Side-chain edits in a minibinder for a NIPSNAP domain-containing protein

A valine on one helix of the target, a NIPSNAP domain-containing protein from Alkalihalobacillus, formed a hydrophobic knob in a site otherwise rich in glutamate and glutamine. A 94-residue minibinder was modelled against this site. All structures and binding effects described here were predicted by computation, and none was measured in a laboratory.

Target sequence: MTKELQIFMEYKVKQEMIEEYEKLMSSILQQLEVLGATDINWFVASDQPYLYVEMFKVETHRQYEEIKQIRQSTSEPIFGKMIPLIEGGEKKIHCWAFERKE

Starting binder sequence: SLEELREALDRLEELLEEAAKEFTPEIRREIIETMRRIRELVKDGDPKLGKLAKLQIKQARQANNKYAVPIARAMLERVRRYLEEREAAEAAAQ

Co-folded model of the target and the binder:
Amino acid sequence: MTKELQIFMEYKVKQEMIEEYEKLMSSILQQLEVLGATDINWFVASDQPYLYVEMFKVETHRQYEEIKQIRQSTSEPIFGKMIPLIEGGEKKIHCWAFERKE
Amino acid sequence: SLEELREALDRLEELLEEAAKEFTPEIRREIIETMRRIRELVKDGDPKLGKLAKLQIKQARQANNKYAVPIARAMLERVRRYLEEREAAEAAAQ
């Protein structure tokens, strides 16, 4: 049985787009749930301006790869709206998967 | 019944394998129909799962093929876990 994966998504939001980004995020988080994510959390860095992190779990490596690819797609109806708000665009939406060690 | 749920999950998996080979409008329609059947089989036993399934069906219907498949797979994986938990609970109760 493959272990559940802990996912981190990290990006910087353009300073002038913070309000629009935060208004969009309820839709973003719901779409993550639709794609199979659980334990979804949303953070802003306490000491790095405009740096946001999403943390969530997925059950399989395939789901991780699917979400990673979809989050970089400018044509996706919900996630694509976020990309113009991100400093550096889709190339700067970083995503990692980790397995729990205990 | 849990047997009907297992059959529906197996069918969805077959359809997703066929979609990986050739994603036709017919296969898409069958995926959506199977997702609806799965929701009907789980909504009374786990209302939160039923609500998520309803949203997944709505979004899969509206999505292009590229995005509909990941949504259907998310339902498959989540409901398969639910089925495993229910089967274990029934075995323990007997």
């Amino acid at each position: 049985m493959t272990k559940e994966l802990q996912i981190f998504m990290e990006y910087k939001v353009k300073q002038e787009m913070i309000e629009e980004y935060e208004k969009l995020m309820s839709s973003i988080l719901q779409q993550l749930e639709v794609l199979g994510a659980t334990d979804i959390n949303w953070f802003v860095a306490s000491d790095q301006p405009y740096l946001y992190v999403e943390m969530f779990k997925v059950e399989t490596h395939r789901q991780y790869e699917e979400i990673k690819q979809i989050r970089q797609s400018t044509s996706e109806p919900i996630f694509g709206k976020m990309i113009p708000l991100i400093e550096g665009g889709e190339k700067k939406i970083h995503c990692w998967a980790f397995e729990r060690k205990e | 019944s849990l047997e009907e749920l297992r059959e529906a999950l197996d069918r969805l998996e077959e359809l997703l394998e066929e979609a990986a080979k050739e994603f036709t409008p017919e296969i898409r329609r069958e995926i959506i129909e199977t997702m609806r059947r799965i929701r009907e089989l789980v909504k009374d036993g786990d209302p939160k799962l039923g609500k998520l399934a309803k949203l997944q069906i709505k979004q899969a219907r509206q999505a292009n093929n590229k995005y509909a498949v990941p949504i259907a797979r998310a339902m498959l994986e989540r409901v398969r876990r639910y089925l495993e938990e229910r089967e274990a609970a029934e075995a323990a109760a007997q």

The binder's third helix lay against that valine, target Val34, while its fourth ran past target Ile70, Glu66 and Glu59. Each step edited the best design so far and was compared with it.

1. I71M and E84W changed binder Ile71, which rested on target Val34, and Glu84, which had no lasting contact. The pair was disfavored by the calculation and dropped. Met71 additionally reached target Leu35 and Trp84 found no partner, but binder Gln59 left Val34, suggesting that the longer methionine disturbed its neighbours.

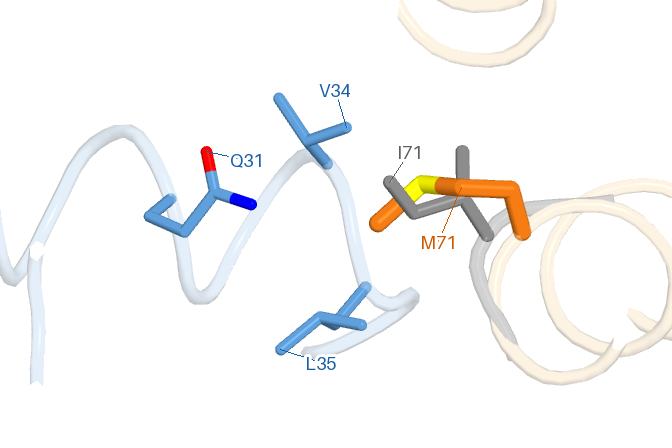
I71M beside target Gln31, Val34 and Leu35, with the old side chain gray, the new one orange and target residues blue. Throughout, dashed lines are the polar contacts of just the one model drawn; the text counts only contacts that most of the models share.

2. Y67R replaced a tyrosine that lay against target Ile70, Glu76 and Pro77 and hydrogen-bonded to Ser73 and Ser75. It was predicted to destabilize the complex severely and was discarded. No reliable binding arrangement emerged, so the ring may have been helping to position this version of the binder.

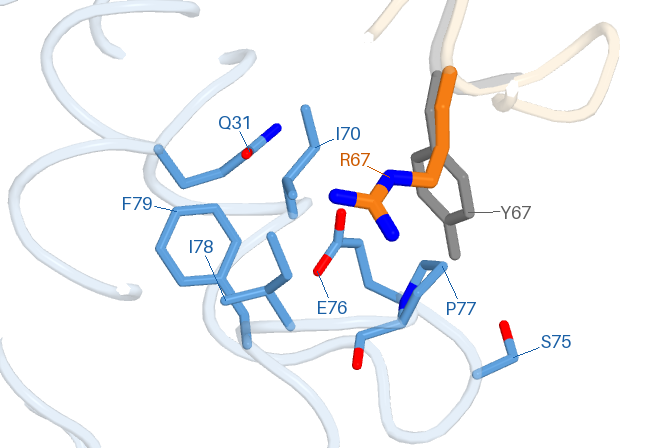
Y67R superimposed on the earlier design's pose, near target Ile70, Glu76 and Pro77.

3. I71A shortened the isoleucine on target Val34, and E84M replaced the unengaged glutamate. Predicted binding diminished, and neither was kept. Ala71 only grazed target Val34 and Leu35, while Met84 remained free, making lost hydrophobic packing the likely cause.

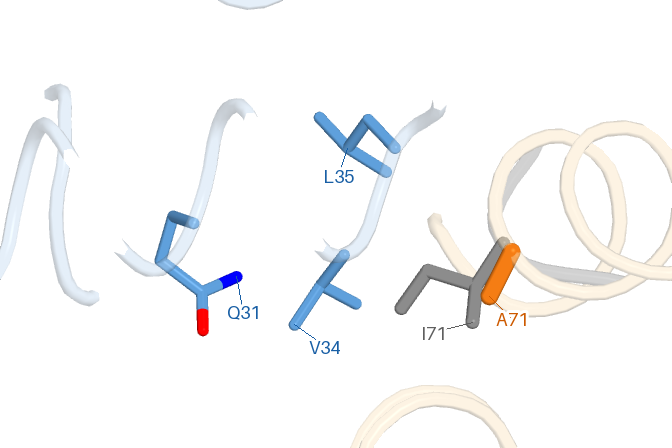
I71A beside target Val34 and Leu35.

4. R73F removed an arginine that formed a salt bridge with target Glu66 but pressed against the like-charged Arg62. The edit was predicted to be tolerated, without gain, and was not adopted. Phe73 lay along target Arg62 and Gln63, where packing and relief from repulsion perhaps offset the lost bridge.

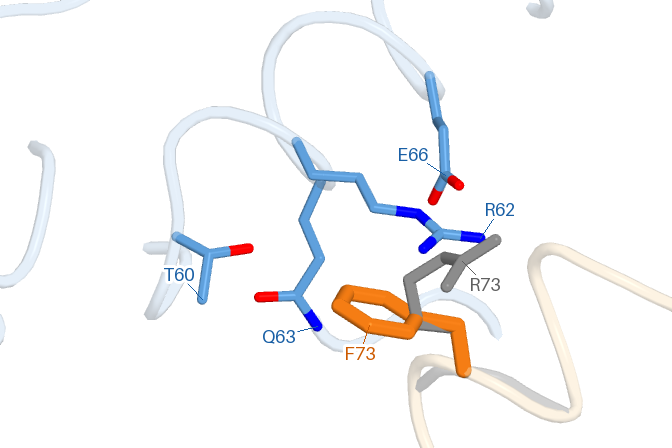
R73F beside target Arg62, Gln63 and Glu66.

5. L52R put a positive charge where leucine had leaned on target Glu33. The calculation disfavored it, so leucine stayed. Arg52 merely brushed target Glu33 and the Gly36 to Thr38 loop, apparently giving up packing without earning a salt bridge.

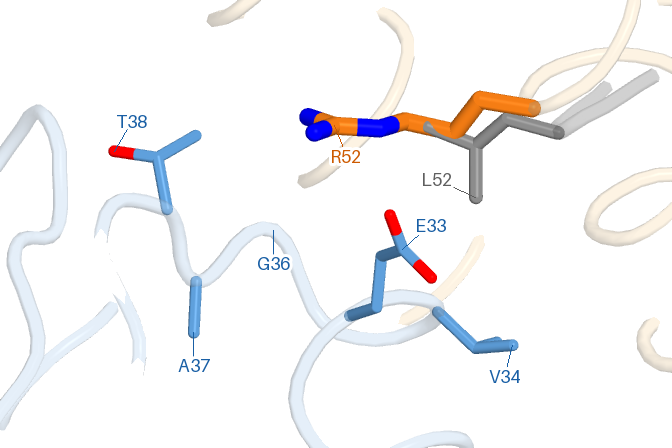
L52R near target Glu33, Gly36 and Thr38.

6. Q56N and Q59Y altered two glutamines touching target Val34, the first hydrogen-bonded to its backbone and the second to target Gln31. Together they were predicted to be damaging and were set aside. Asn56 kept the backbone bond, while Tyr59 bonded to target Gln30 and touched Val34 and Ile78. Binder Leu55 lost its hold on Val34, possibly displaced by the ring.

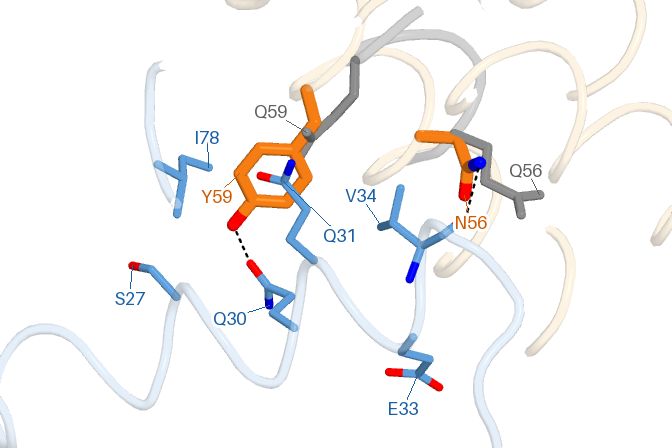
Q56N and Q59Y near target Gln30, Gln31, Val34 and Ile78.

7. K66L and E84R changed two fourth-helix residues that lacked steady target contacts. The pair was predicted to stabilize the complex and was carried forward. Leu66 remained unengaged, Arg84 just reached target Glu59, and binder Arg73 gained packing against target Glu66. Reversing a negative charge near an acidic patch plausibly helped, although neither edit was tested alone.

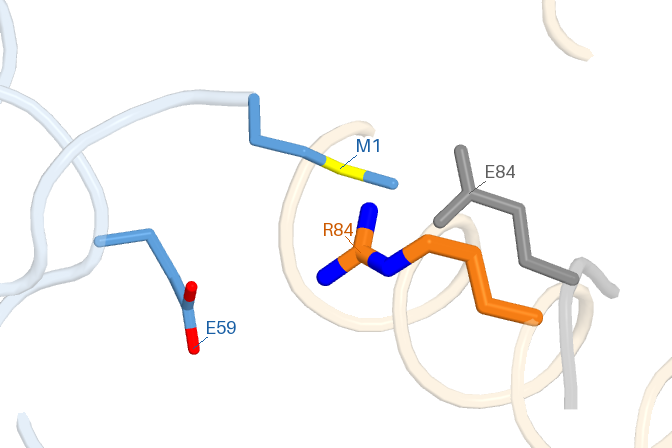
E84R near target Met1 and Glu59.

8. Y67R was applied to this new background, where the tyrosine touched target Ile70 and Glu76 and bonded to Ser73. Predicted binding was essentially unchanged, and tyrosine was retained. Arg67 made a hydrogen bond to target Gln31 and a salt bridge with Glu76, which may have compensated for the ring. The contacts did not explain the contrast with step 2.

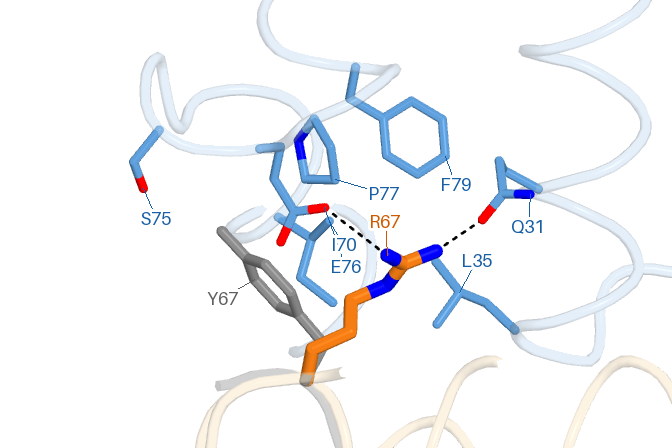
Y67R among target Gln31, Ile70 and Glu76.

9. L52Y enlarged the leucine on target Glu33, and Q59E charged the glutamine that met target Gln31 and Val34. This combination was strongly disfavored by the calculation and abandoned. The binder could not be placed with confidence, leaving no contacts to interpret. Added bulk or an extra acid facing an acidic surface could have been responsible.

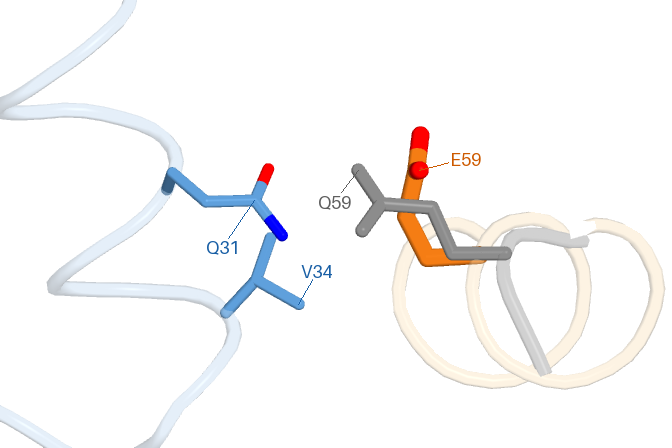
Q59E superimposed on the earlier design's pose, near target Gln31 and Val34.

10. Y67R, replacing the ring on target Ile70 and Glu76, was combined with E77F, replacing a glutamate against target Glu59, Thr60 and Gln63. The edits were predicted to diminish binding and were dropped. Arg67 behaved as in step 8, whereas Phe77 no longer reached target Glu59, and binder Gln59 lost its bond to target Gln31. Since Y67R alone had been neutral here, the phenylalanine probably fitted this polar patch poorly.

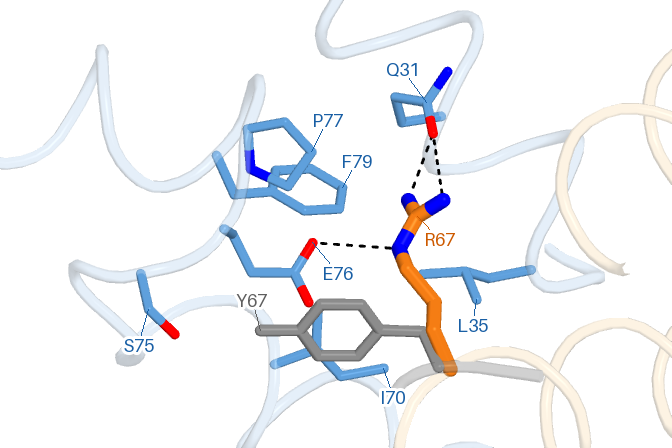
Y67R near target Gln31, Ile70 and Glu76.

11. P70A replaced a fourth-helix proline that sat against target Glu66 and Ile70. The calculation favored it, and it joined the best design so far. Ala70 touched only Glu66, but binder Leu66 now met target Gln69 and Ile70, and binder Asn64 bonded to target Glu76. Removing the rigid ring may have let this end of the helix settle, outweighing some lost third-helix packing.

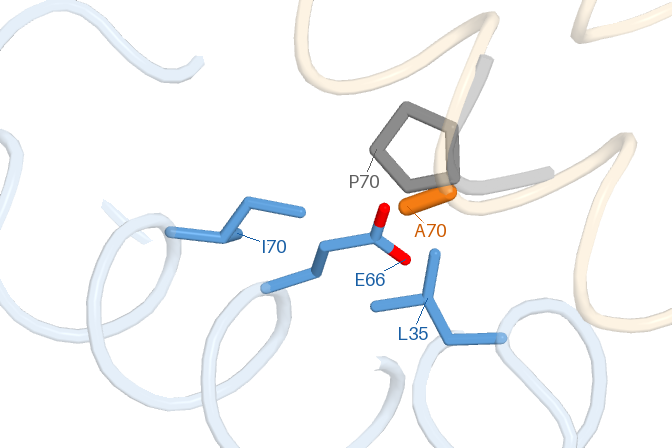
P70A beside target Leu35, Glu66 and Ile70.

12. L55M changed a leucine on target Val34, while R73N shortened the arginine spanning target Arg62, Gln63 and Glu66. The pair was predicted to be highly damaging and was discarded. Met55 kept Val34 and added target Gln30, but Asn73 retained only Arg62. Because phenylalanine had been tolerated there, lost reach seemed a likelier cause than the missing salt bridge alone, though Met55 may have contributed.

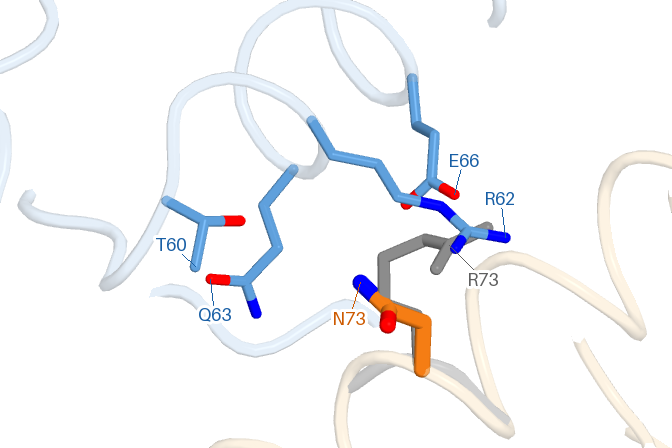
R73N beside target Arg62, Gln63 and Glu66.

13. Q56E exchanged the amide bonded to the backbone of target Val34 for a carboxylate. It was predicted to destabilize the complex and was not kept. Glu56 scarcely reached Val34, although binder Arg78 gained a bond to the backbone of target Glu33. A carboxylate cannot donate a hydrogen bond and is costly to bury, which probably explained the loss.

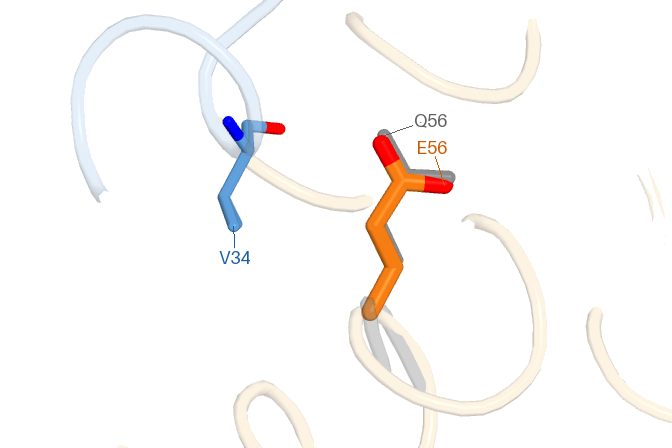
Q56E beside target Val34.

14. L55H made the leucine on target Val34 polar, and E77R reversed the charge lying against target Glu59, Thr60 and Gln63. Predicted binding diminished sharply, so both were dropped. His55 barely met Val34, Arg77 held only Thr60, and binder Arg73 lost packing on target Gln63 and Glu66. Poorer coverage of the valine and repulsion between binder arginines were both plausible causes.

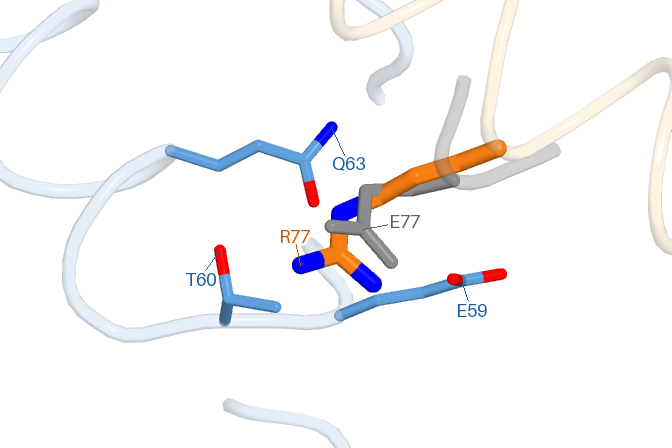
E77R beside target Glu59, Thr60 and Gln63.

15. Q56M replaced the glutamine bonded to the backbone of target Val34, and A74G removed a methyl group resting on target Leu35. Together they were predicted to boost binding and were adopted. Met56 lay against Val34, Gly74 skimmed target Leu35, Gly36 and Gln63, and binder Arg78 settled onto target Gly36 and Thr38. Hydrophobic contact, a closer approach of the helix, or both may have repaid the lost hydrogen bond.

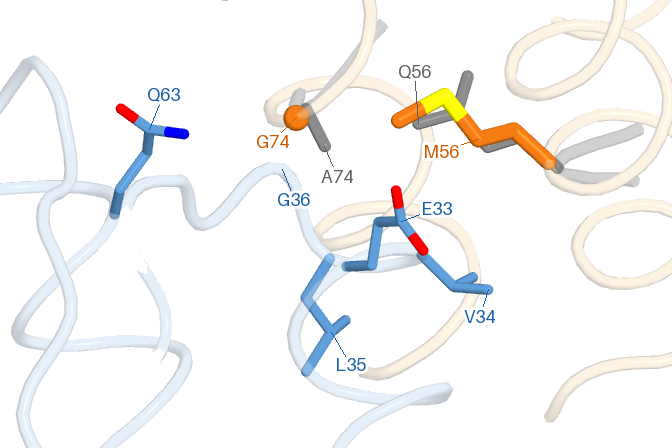
Q56M and A74G near target Val34, Leu35, Gly36 and Gln63.

16. E77D shortened the glutamate lying across target Glu59, Thr60 and Gln63. It was disfavored by the calculation, and glutamate stayed. Asp77 still touched Glu59 and Gln63 and gained a hydrogen bond to Thr60, so the contacts offered no clear explanation.

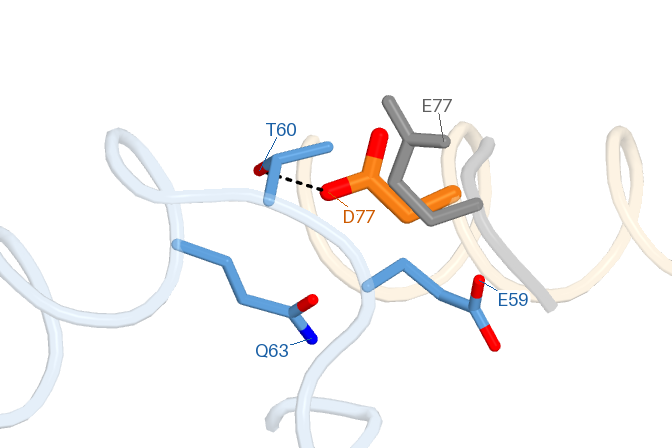
E77D beside target Glu59, Thr60 and Gln63.

The best design overall came from step 15 and carried Q56M, K66L, P70A, A74G and E84R. The calculation strongly favored it over the start and placed its interface with confidence.

Final binder sequence: SLEELREALDRLEELLEEAAKEFTPEIRREIIETMRRIRELVKDGDPKLGKLAKLMIKQARQANNLYAVAIARGMLERVRRYLREREAAEAAAQ

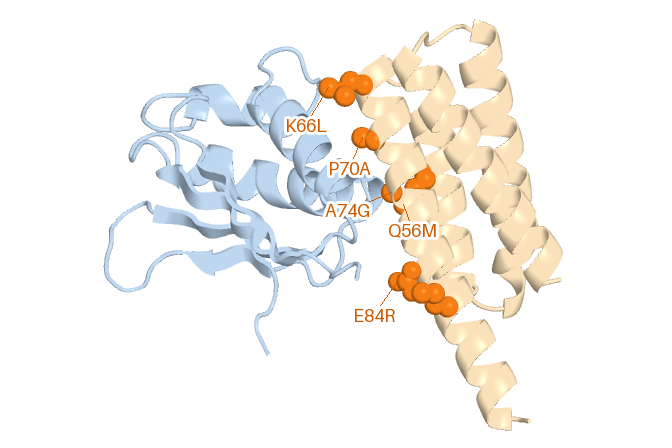
The final complex, with the target pale blue, the binder pale orange and side chains that differ from the start as orange spheres.

The predictions favored an uncharged, largely aliphatic collar around target Val34, made of binder Leu55, Met56, Gln59 and Ile71, with binder Leu52 on target Glu33. Along the fourth helix they favored small residues at binder positions 70 and 74, although glycine was only tested alongside Met56. Binder Leu66 and Tyr67 covered target Ile70, and position 73 accepted a large side chain, either arginine or phenylalanine. Further along, glutamate was preferred at binder position 77, and binder Arg81 and Arg84 formed salt bridges with target Glu59.

The calculations argued against arginine at binder position 52, glutamate at 56 and aspartate at 77, while arginine at 67 was neutral at best. Paired edits also cautioned, less decisively, against resizing binder Ile71, replacing Leu55 or Gln59, shortening Arg73, or placing an aromatic or positive side chain at position 77.